The target is a bacterial cytoplasmic protein, or possibly one domain of it, with this sequence: MEDLVPDPRYLLRLAKTTMPYGKYLGTLLVDLPEPYLVWMRQKGFPAGELGAMLQCIYEVKVNGLEYLFDPLRRR

The starting design is an 81-residue minibinder with three helices: MTEEEIAKELEKSLKRLFALLAFHGVLQGNYKEFERQMKKILDKFEKKYKDKIPDKTLKKVFKKAERAGNEYLEVFKKQLQ

The site combines a nonpolar patch near the target's N terminus (V5, P6, P8, L11, L12) with a mostly helical stretch from E59 to R75, where L65, L68, P71 and L72 lie among more polar residues. From the binder's first helix, F23 contacts both regions, L17, L20, L21, H24 and L27 line the helical stretch, and S13 and R16 make polar bonds to target E59. The second helix faces target N63 and L65, and the third covers the N-terminal patch. All structures and binding effects described here come from computation rather than measurement.

Trial 1 makes the change L27R in the binder's first helix, and the modelled interaction gets weaker. The leucine rests against target P71, whereas the arginine leaves that ring and only grazes target R75. Binder F23 also loses its contact with target P8. Trading a nonpolar contact for a positive charge near another arginine is a plausible cause, and the starting design remains the running best.

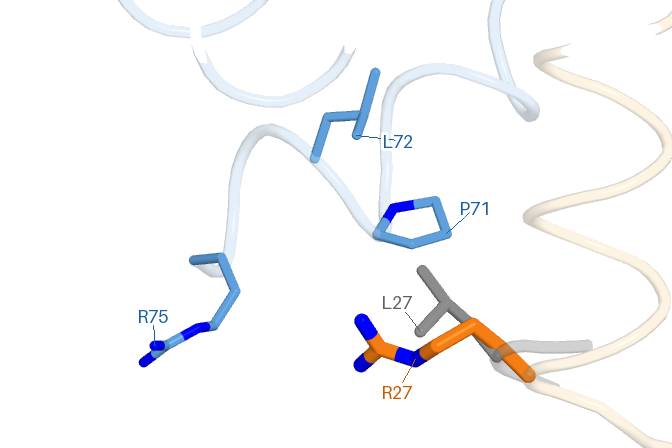
L27R is shown with target P71, L72 and R75, with the old side chain in gray, the new one in orange and target residues in blue. The close-ups each come from a single predicted structure, whose polar contacts are dashed; the text goes by what most predictions agree on, which may be fewer bonds.

Trial 2 combines Q28I in the first helix with K44S in the second, and predicted stability is about the same. Isoleucine 28 skims target P71 just as the glutamine does. Serine 44 gives up the lysine's hydrogen bonds to target N63, while binder Q37 gains one to target Y67. Either the lysine's bonds are worth little or other effects offset their loss. Neither change is kept.

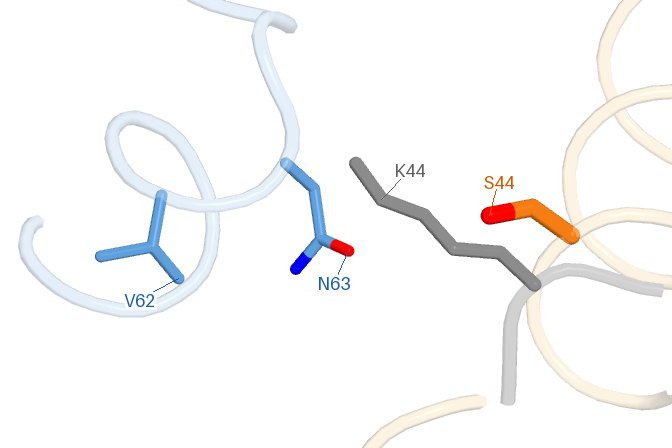
K44S is shown beside target V62 and N63.

Trial 3 introduces H24V in the first helix, which is predicted to stabilize the complex. The histidine touches target Y67, L68 and P71, and the smaller valine retains only L68. Binder Q37 gains a hydrogen bond to target Y67, while binder L20 and L27 lose their contacts with target F69 and P71, respectively. The Q37 bond also appears in trial 2 without a net benefit, so the gain may owe more to placing a compact nonpolar group, instead of a polar ring, against a leucine. H24V enters the running best.

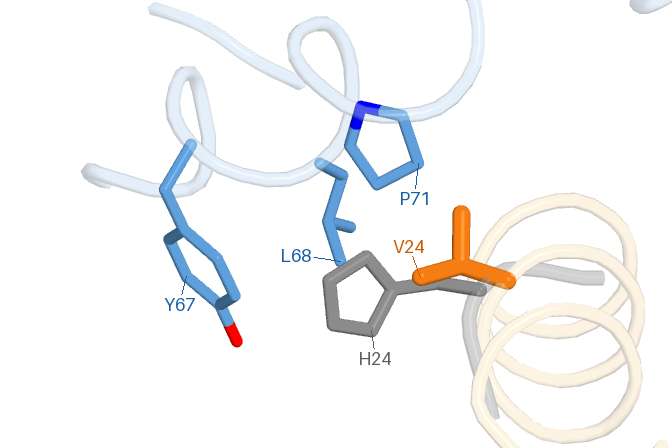
H24V is shown with target Y67, L68 and P71.

Trial 4 pairs L27I in the first helix with F45Y in the second, leaving the modelled interaction essentially unchanged. Position 27 is now marginal, with leucine brushing target L72 and R75 and isoleucine brushing only L72. Tyrosine 45 preserves the ring's contact with target N63 and adds a hydrogen bond to it, and binder L20 and V24 reach target F69 and L72, respectively. The added contacts bring no evident advantage, and the pair is dropped.

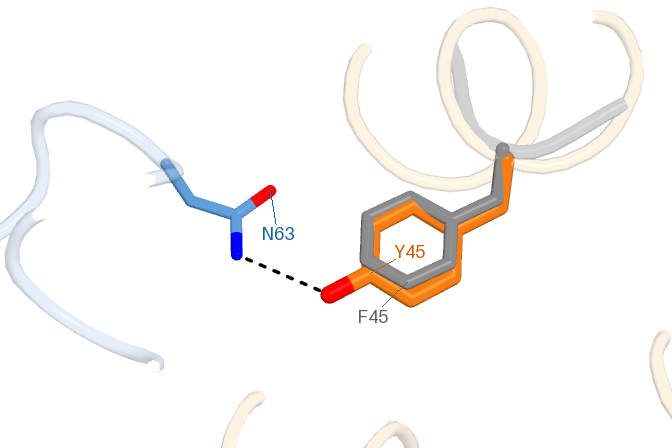
F45Y is shown next to target N63.

In trial 5, the second helix receives I41L, and the modelled interface improves. Isoleucine contacts target L65, and leucine holds that contact while also lying against target N63. In the third helix, binder F76 exchanges target P6 for V5. Since the two isomers have the same size and similar hydrophobicity, the benefit probably comes from shape, with leucine branching farther from the backbone. Leucine is also generally better suited to a helix. I41L joins H24V in the running best.

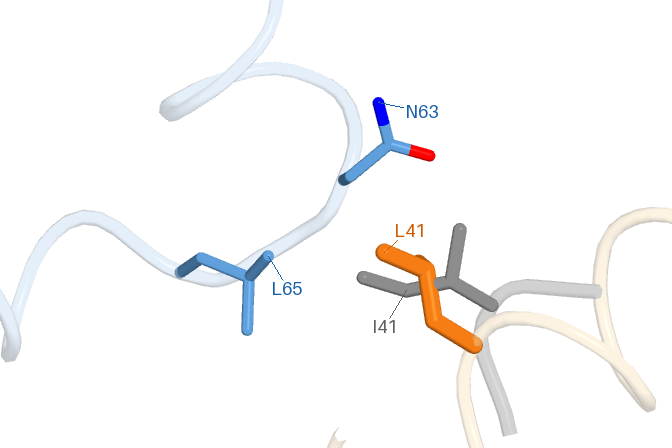
I41L is shown with target N63 and L65.

Trial 6 applies V24H in the first helix and Y72F in the third, and the result is expected to be a much weaker binder. The restored histidine again spans target Y67, L68 and P71, but binder L20 loses target V60 and L68, and binder Q37 loses its bond to Y67. Phenylalanine 72 meets target V5 and P6 as the tyrosine does. Together with trial 3, this points toward the histidine, although a cost from removing the tyrosine hydroxyl cannot be excluded. Both changes are discarded.

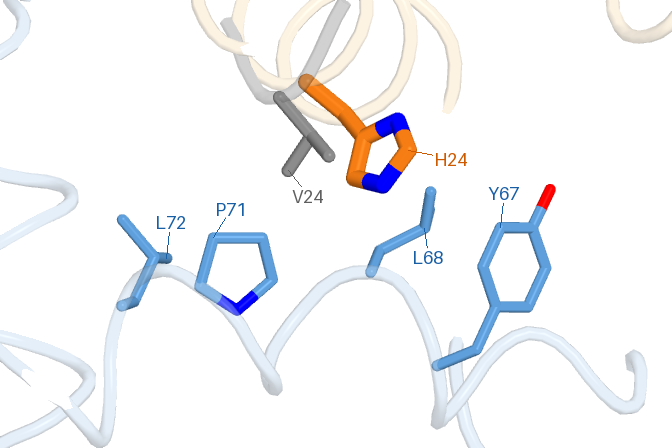
V24H is shown among target Y67, L68, P71 and L72.

Trial 7 places F23R in the first helix and is predicted to destabilize the complex greatly. The phenylalanine sits among target P8, L11, L12 and L72, linking the two parts of the site. Arginine instead lies along target P8, Y10 and L11 and hydrogen-bonds to the backbone of V5. The binder shifts on the target, and its A19, L20 and Y72 each lose a contact, though L20 picks up target L11. A charged, flexible chain appears to be a poor substitute for a ring in this nonpolar hollow, so F23 stays.

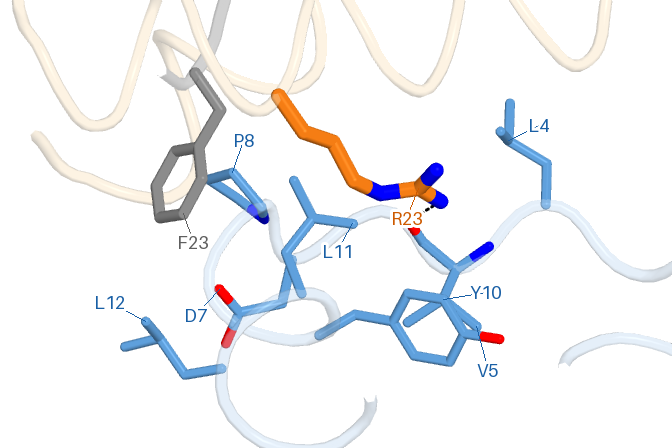
F23R is shown with nearby target residues, including V5, P8, Y10, L11 and L12.

With F76L in the third helix, trial 8 sees the modelled interface deteriorate sharply. Phenylalanine covers target V5, P8 and L11, but leucine reaches only P8. Neighbouring binder residues V75 and Q79 come away from target V5 and P8, respectively, and a new hydrogen bond from binder Y72 to the backbone of target P6 does not compensate. Hydrophobicity alone seems insufficient here without the breadth of the phenyl ring. The running best keeps F76.

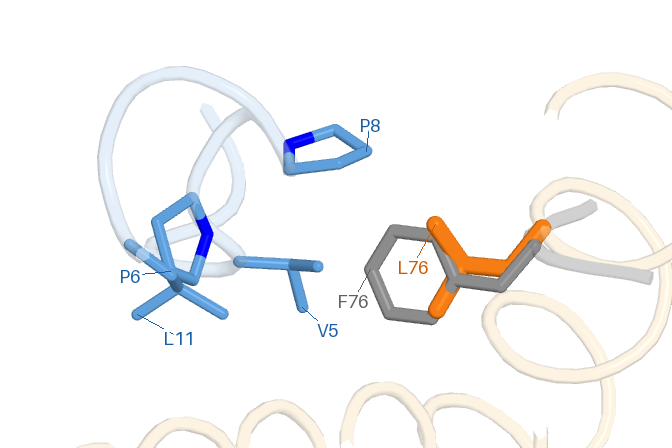
F76L is shown against target V5, P6, P8 and L11.

Trial 9 combines V24H with F76H, and the modelled interaction gets far weaker. Histidine 24 resumes its contacts with target Y67 and P71 alongside L68, and binder L20 again leaves target V60 and L68, this time touching L11. Histidine 76 meets only target P6, in place of V5, P8 and L11. A smaller, more polar ring probably suits that patch poorly, but its share of the loss cannot be separated from that of V24H. Neither is carried forward.

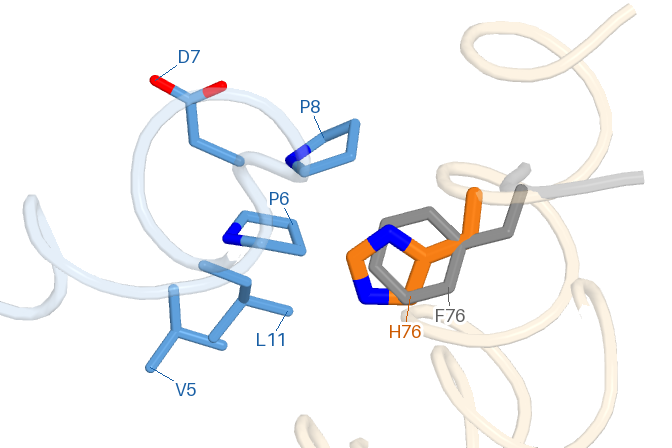
F76H is shown with target V5, P6, D7, P8 and L11.

Trial 10 alters the second helix with L41I and K44E, a pair predicted to destabilize the complex severely. Isoleucine 41 keeps target L65 but loses N63, and binder F76 moves from target V5 back to P6, undoing the rearrangement of trial 5. Lysine 44 only brushes target V62 and N63 in the running best, and glutamate makes no lasting contact. The reversion probably explains part of the loss. The charge reversal may add to it, though the contacts do not show how. The running best is unchanged.

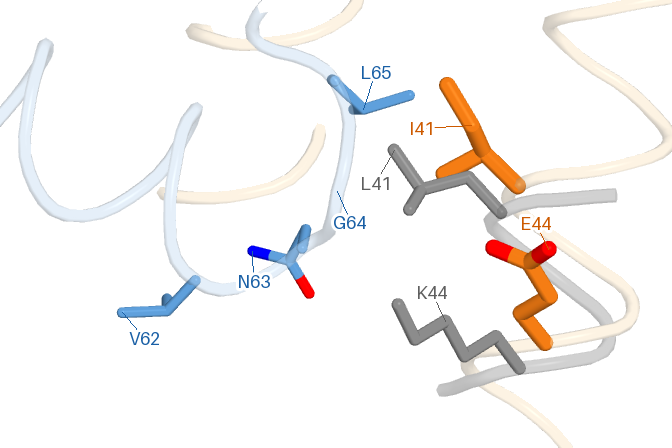
L41I and K44E are shown beside target V62, N63, G64 and L65.

Trial 11 makes K44R alone, and the design is expected to bind about as well as the running best. Where lysine makes only glancing contact, arginine lies against target N63 and hydrogen-bonds to the backbone of V62 and N63. Such bonds may do little more than repay the cost of displacing water and ordering a long side chain. The change is not adopted.

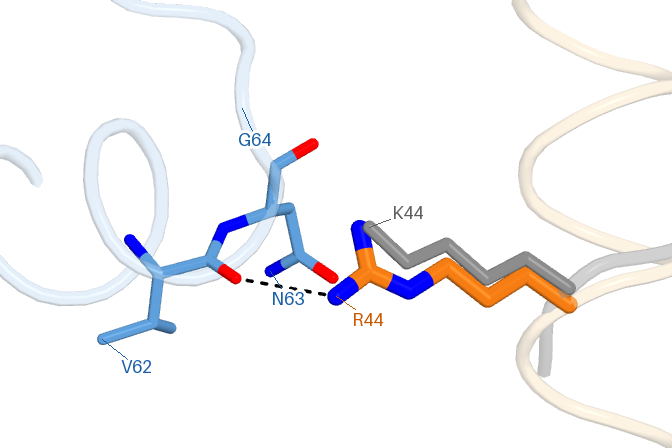
K44R is shown with target V62, N63 and G64.

Trial 12 introduces F23W in the first helix, and the modelled interface deteriorates markedly. Tryptophan retains target P8 and L11 but loses L12 and L72. Binder L20 also parts from target V60, and binder L41 from target N63. The larger ring apparently cannot settle where phenylalanine does. Read with trial 7, this suggests that the hollow selects for shape as well as nonpolar character, and F23 is retained.

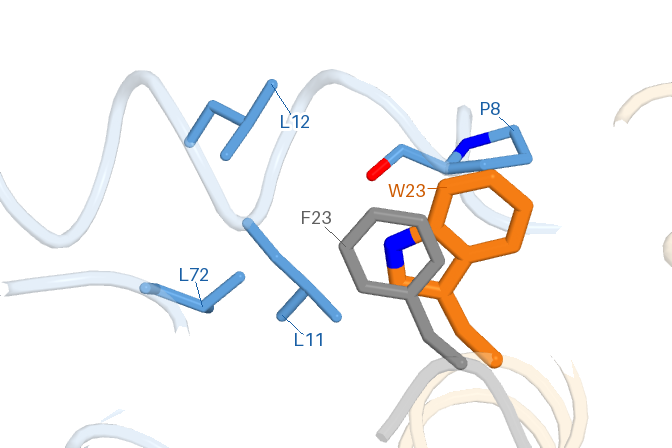
F23W is shown among target P8, L11, L12 and L72.

Trial 13 couples L21V in the first helix with Y72T in the third, giving what is expected to be a far weaker binder. Valine 21 scarcely reaches target L68, on which the leucine rests. Threonine 72 keeps target V5 but loses the tyrosine's contact with P6. In addition, binder L41 loses target N63, and binder F76 slides from target V5 to P6. Both changes shorten an interface side chain and probably loosen the fit, but neither is isolated. Both are set aside.

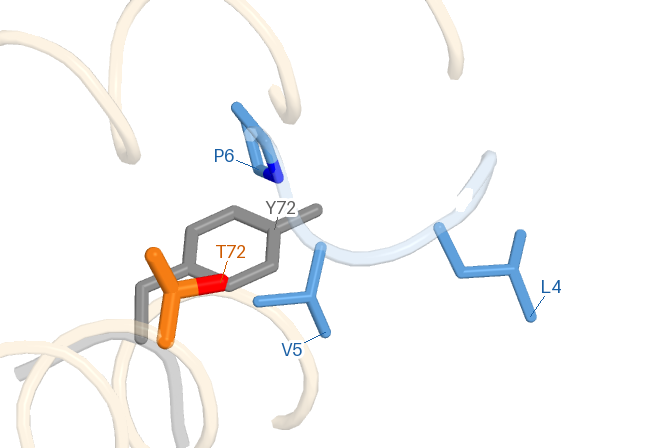
Y72T is shown with target L4, V5 and P6.

Trial 14 brings Q28E into the first helix and E33H into the second, and the modelled interaction gets stronger. Glutamine 28 only skims target P71, whereas glutamate settles against it and forms a salt bridge with target R74. At position 33, a glutamate that hardly meets target Y67 gives way to a histidine that both lies against it and hydrogen-bonds to it. Each new residue combines close fit with a polar partner, so either or both could supply the gain. The two changes enter the running best together.

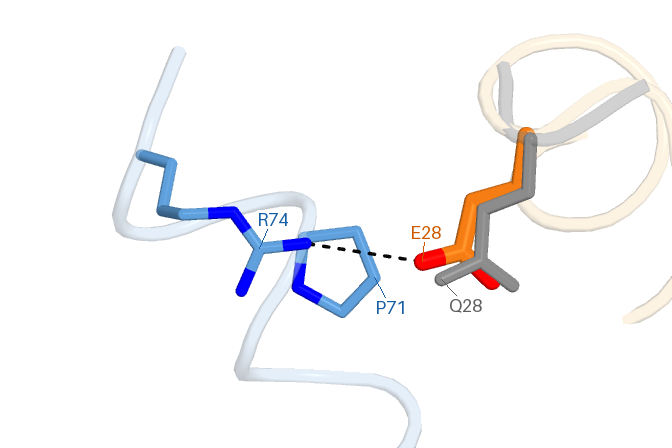
Q28E is shown with target P71 and R74.

In trial 15, K40R and K44R in the second helix have no appreciable effect on predicted stability. Lysine 40 has no persistent target contact, while its replacement hydrogen-bonds to the backbone of target N63. Arginine 44 turns a faint touch on N63 into hydrogen bonds with that residue and the backbone of target V62. As in trial 11, extra polar bonds along this edge seem to add little, and both lysines stay.

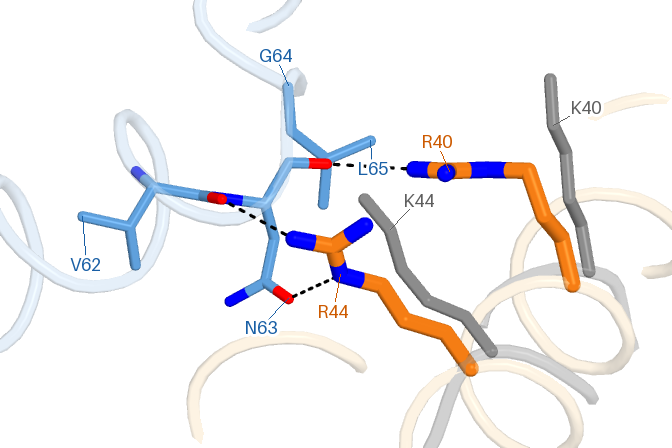
K44R and K40R are shown alongside target V62, N63, G64 and L65.

Trial 16 applies K40R by itself, and the modelled interface neither improves nor deteriorates noticeably. The arginine again reaches the backbone of target N63, which the lysine does not. This makes it unlikely that trial 15 conceals a benefit at position 40 cancelled by a penalty at 44. The running best stands.

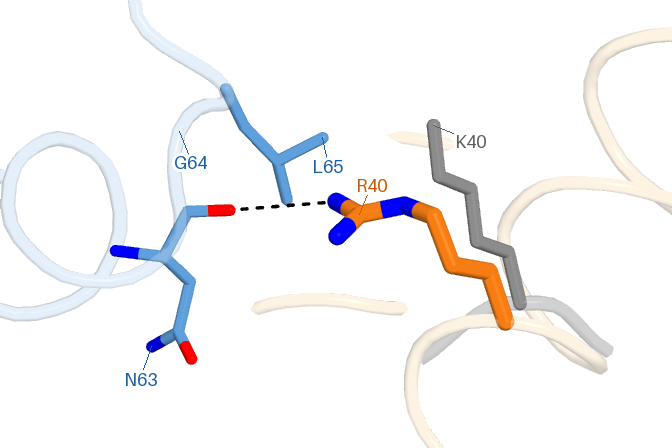
K40R is shown near target N63, G64 and L65.

Trial 17 makes A19N in the first helix, which is predicted to destabilize the complex. Alanine fits against target P6, but asparagine only grazes P6 and L11. Binder V24 loses target P71, and the backbone of binder L27 loses a hydrogen bond to target R75. New contacts from binder L20 to target F69 and L72, and from binder V75 to target P6, do not make up the difference. A larger polar group probably fits poorly beside the proline, and A19 is kept.

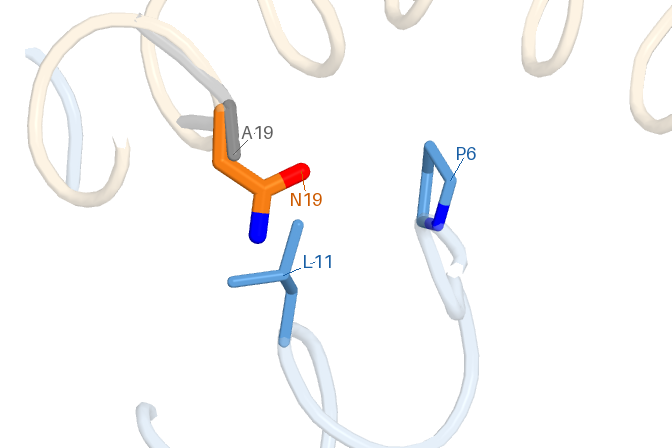
A19N is shown with target P6 and L11.

The best design overall is that of trial 14, which carries H24V, Q28E, E33H and I41L. It is expected to be a much stronger binder than the starting design, and its interface is predicted with confidence.

Its sequence is: MTEEEIAKELEKSLKRLFALLAFVGVLEGNYKHFERQMKKLLDKFEKKYKDKIPDKTLKKVFKKAERAGNEYLEVFKKQLQ

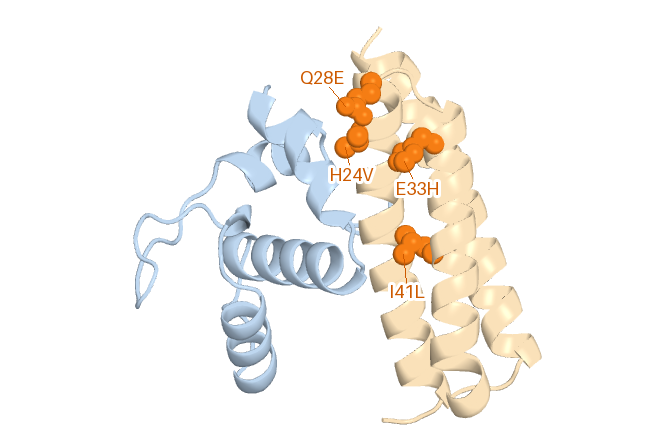
The final complex is shown with the target in pale blue, the binder in pale orange and the side chains that differ from the start as orange spheres.

Against this target, the predictions favor a closely fitted nonpolar core. Binder position 23 calls for phenylalanine among target P8, L11, L12 and L72, and position 76 for phenylalanine across target V5, P8 and L11. Around these, they favor alanine at 19 against target P6, a compact valine at 24 against target L68, and leucine at 41 against target N63 and L65. Binder L21 and Y72 are best left at full size, although they are only shortened together.

At the rim, the predictions favor the binder pair E28 and H33, facing target R74 and Y67. Binder S13 and R16 bond to target E59, binder Q37 bonds to target Y67, and binder L17 and L20 extend the core, but none of these positions is varied. Additional hydrogen bonds from binder positions 40, 44 or 45 to the region of target N63 bring no predicted gain. The changes to avoid are arginine or tryptophan at 23, a smaller side chain at 76, histidine at 24, asparagine at 19, arginine at 27, and a return to isoleucine at 41, particularly with glutamate at 44.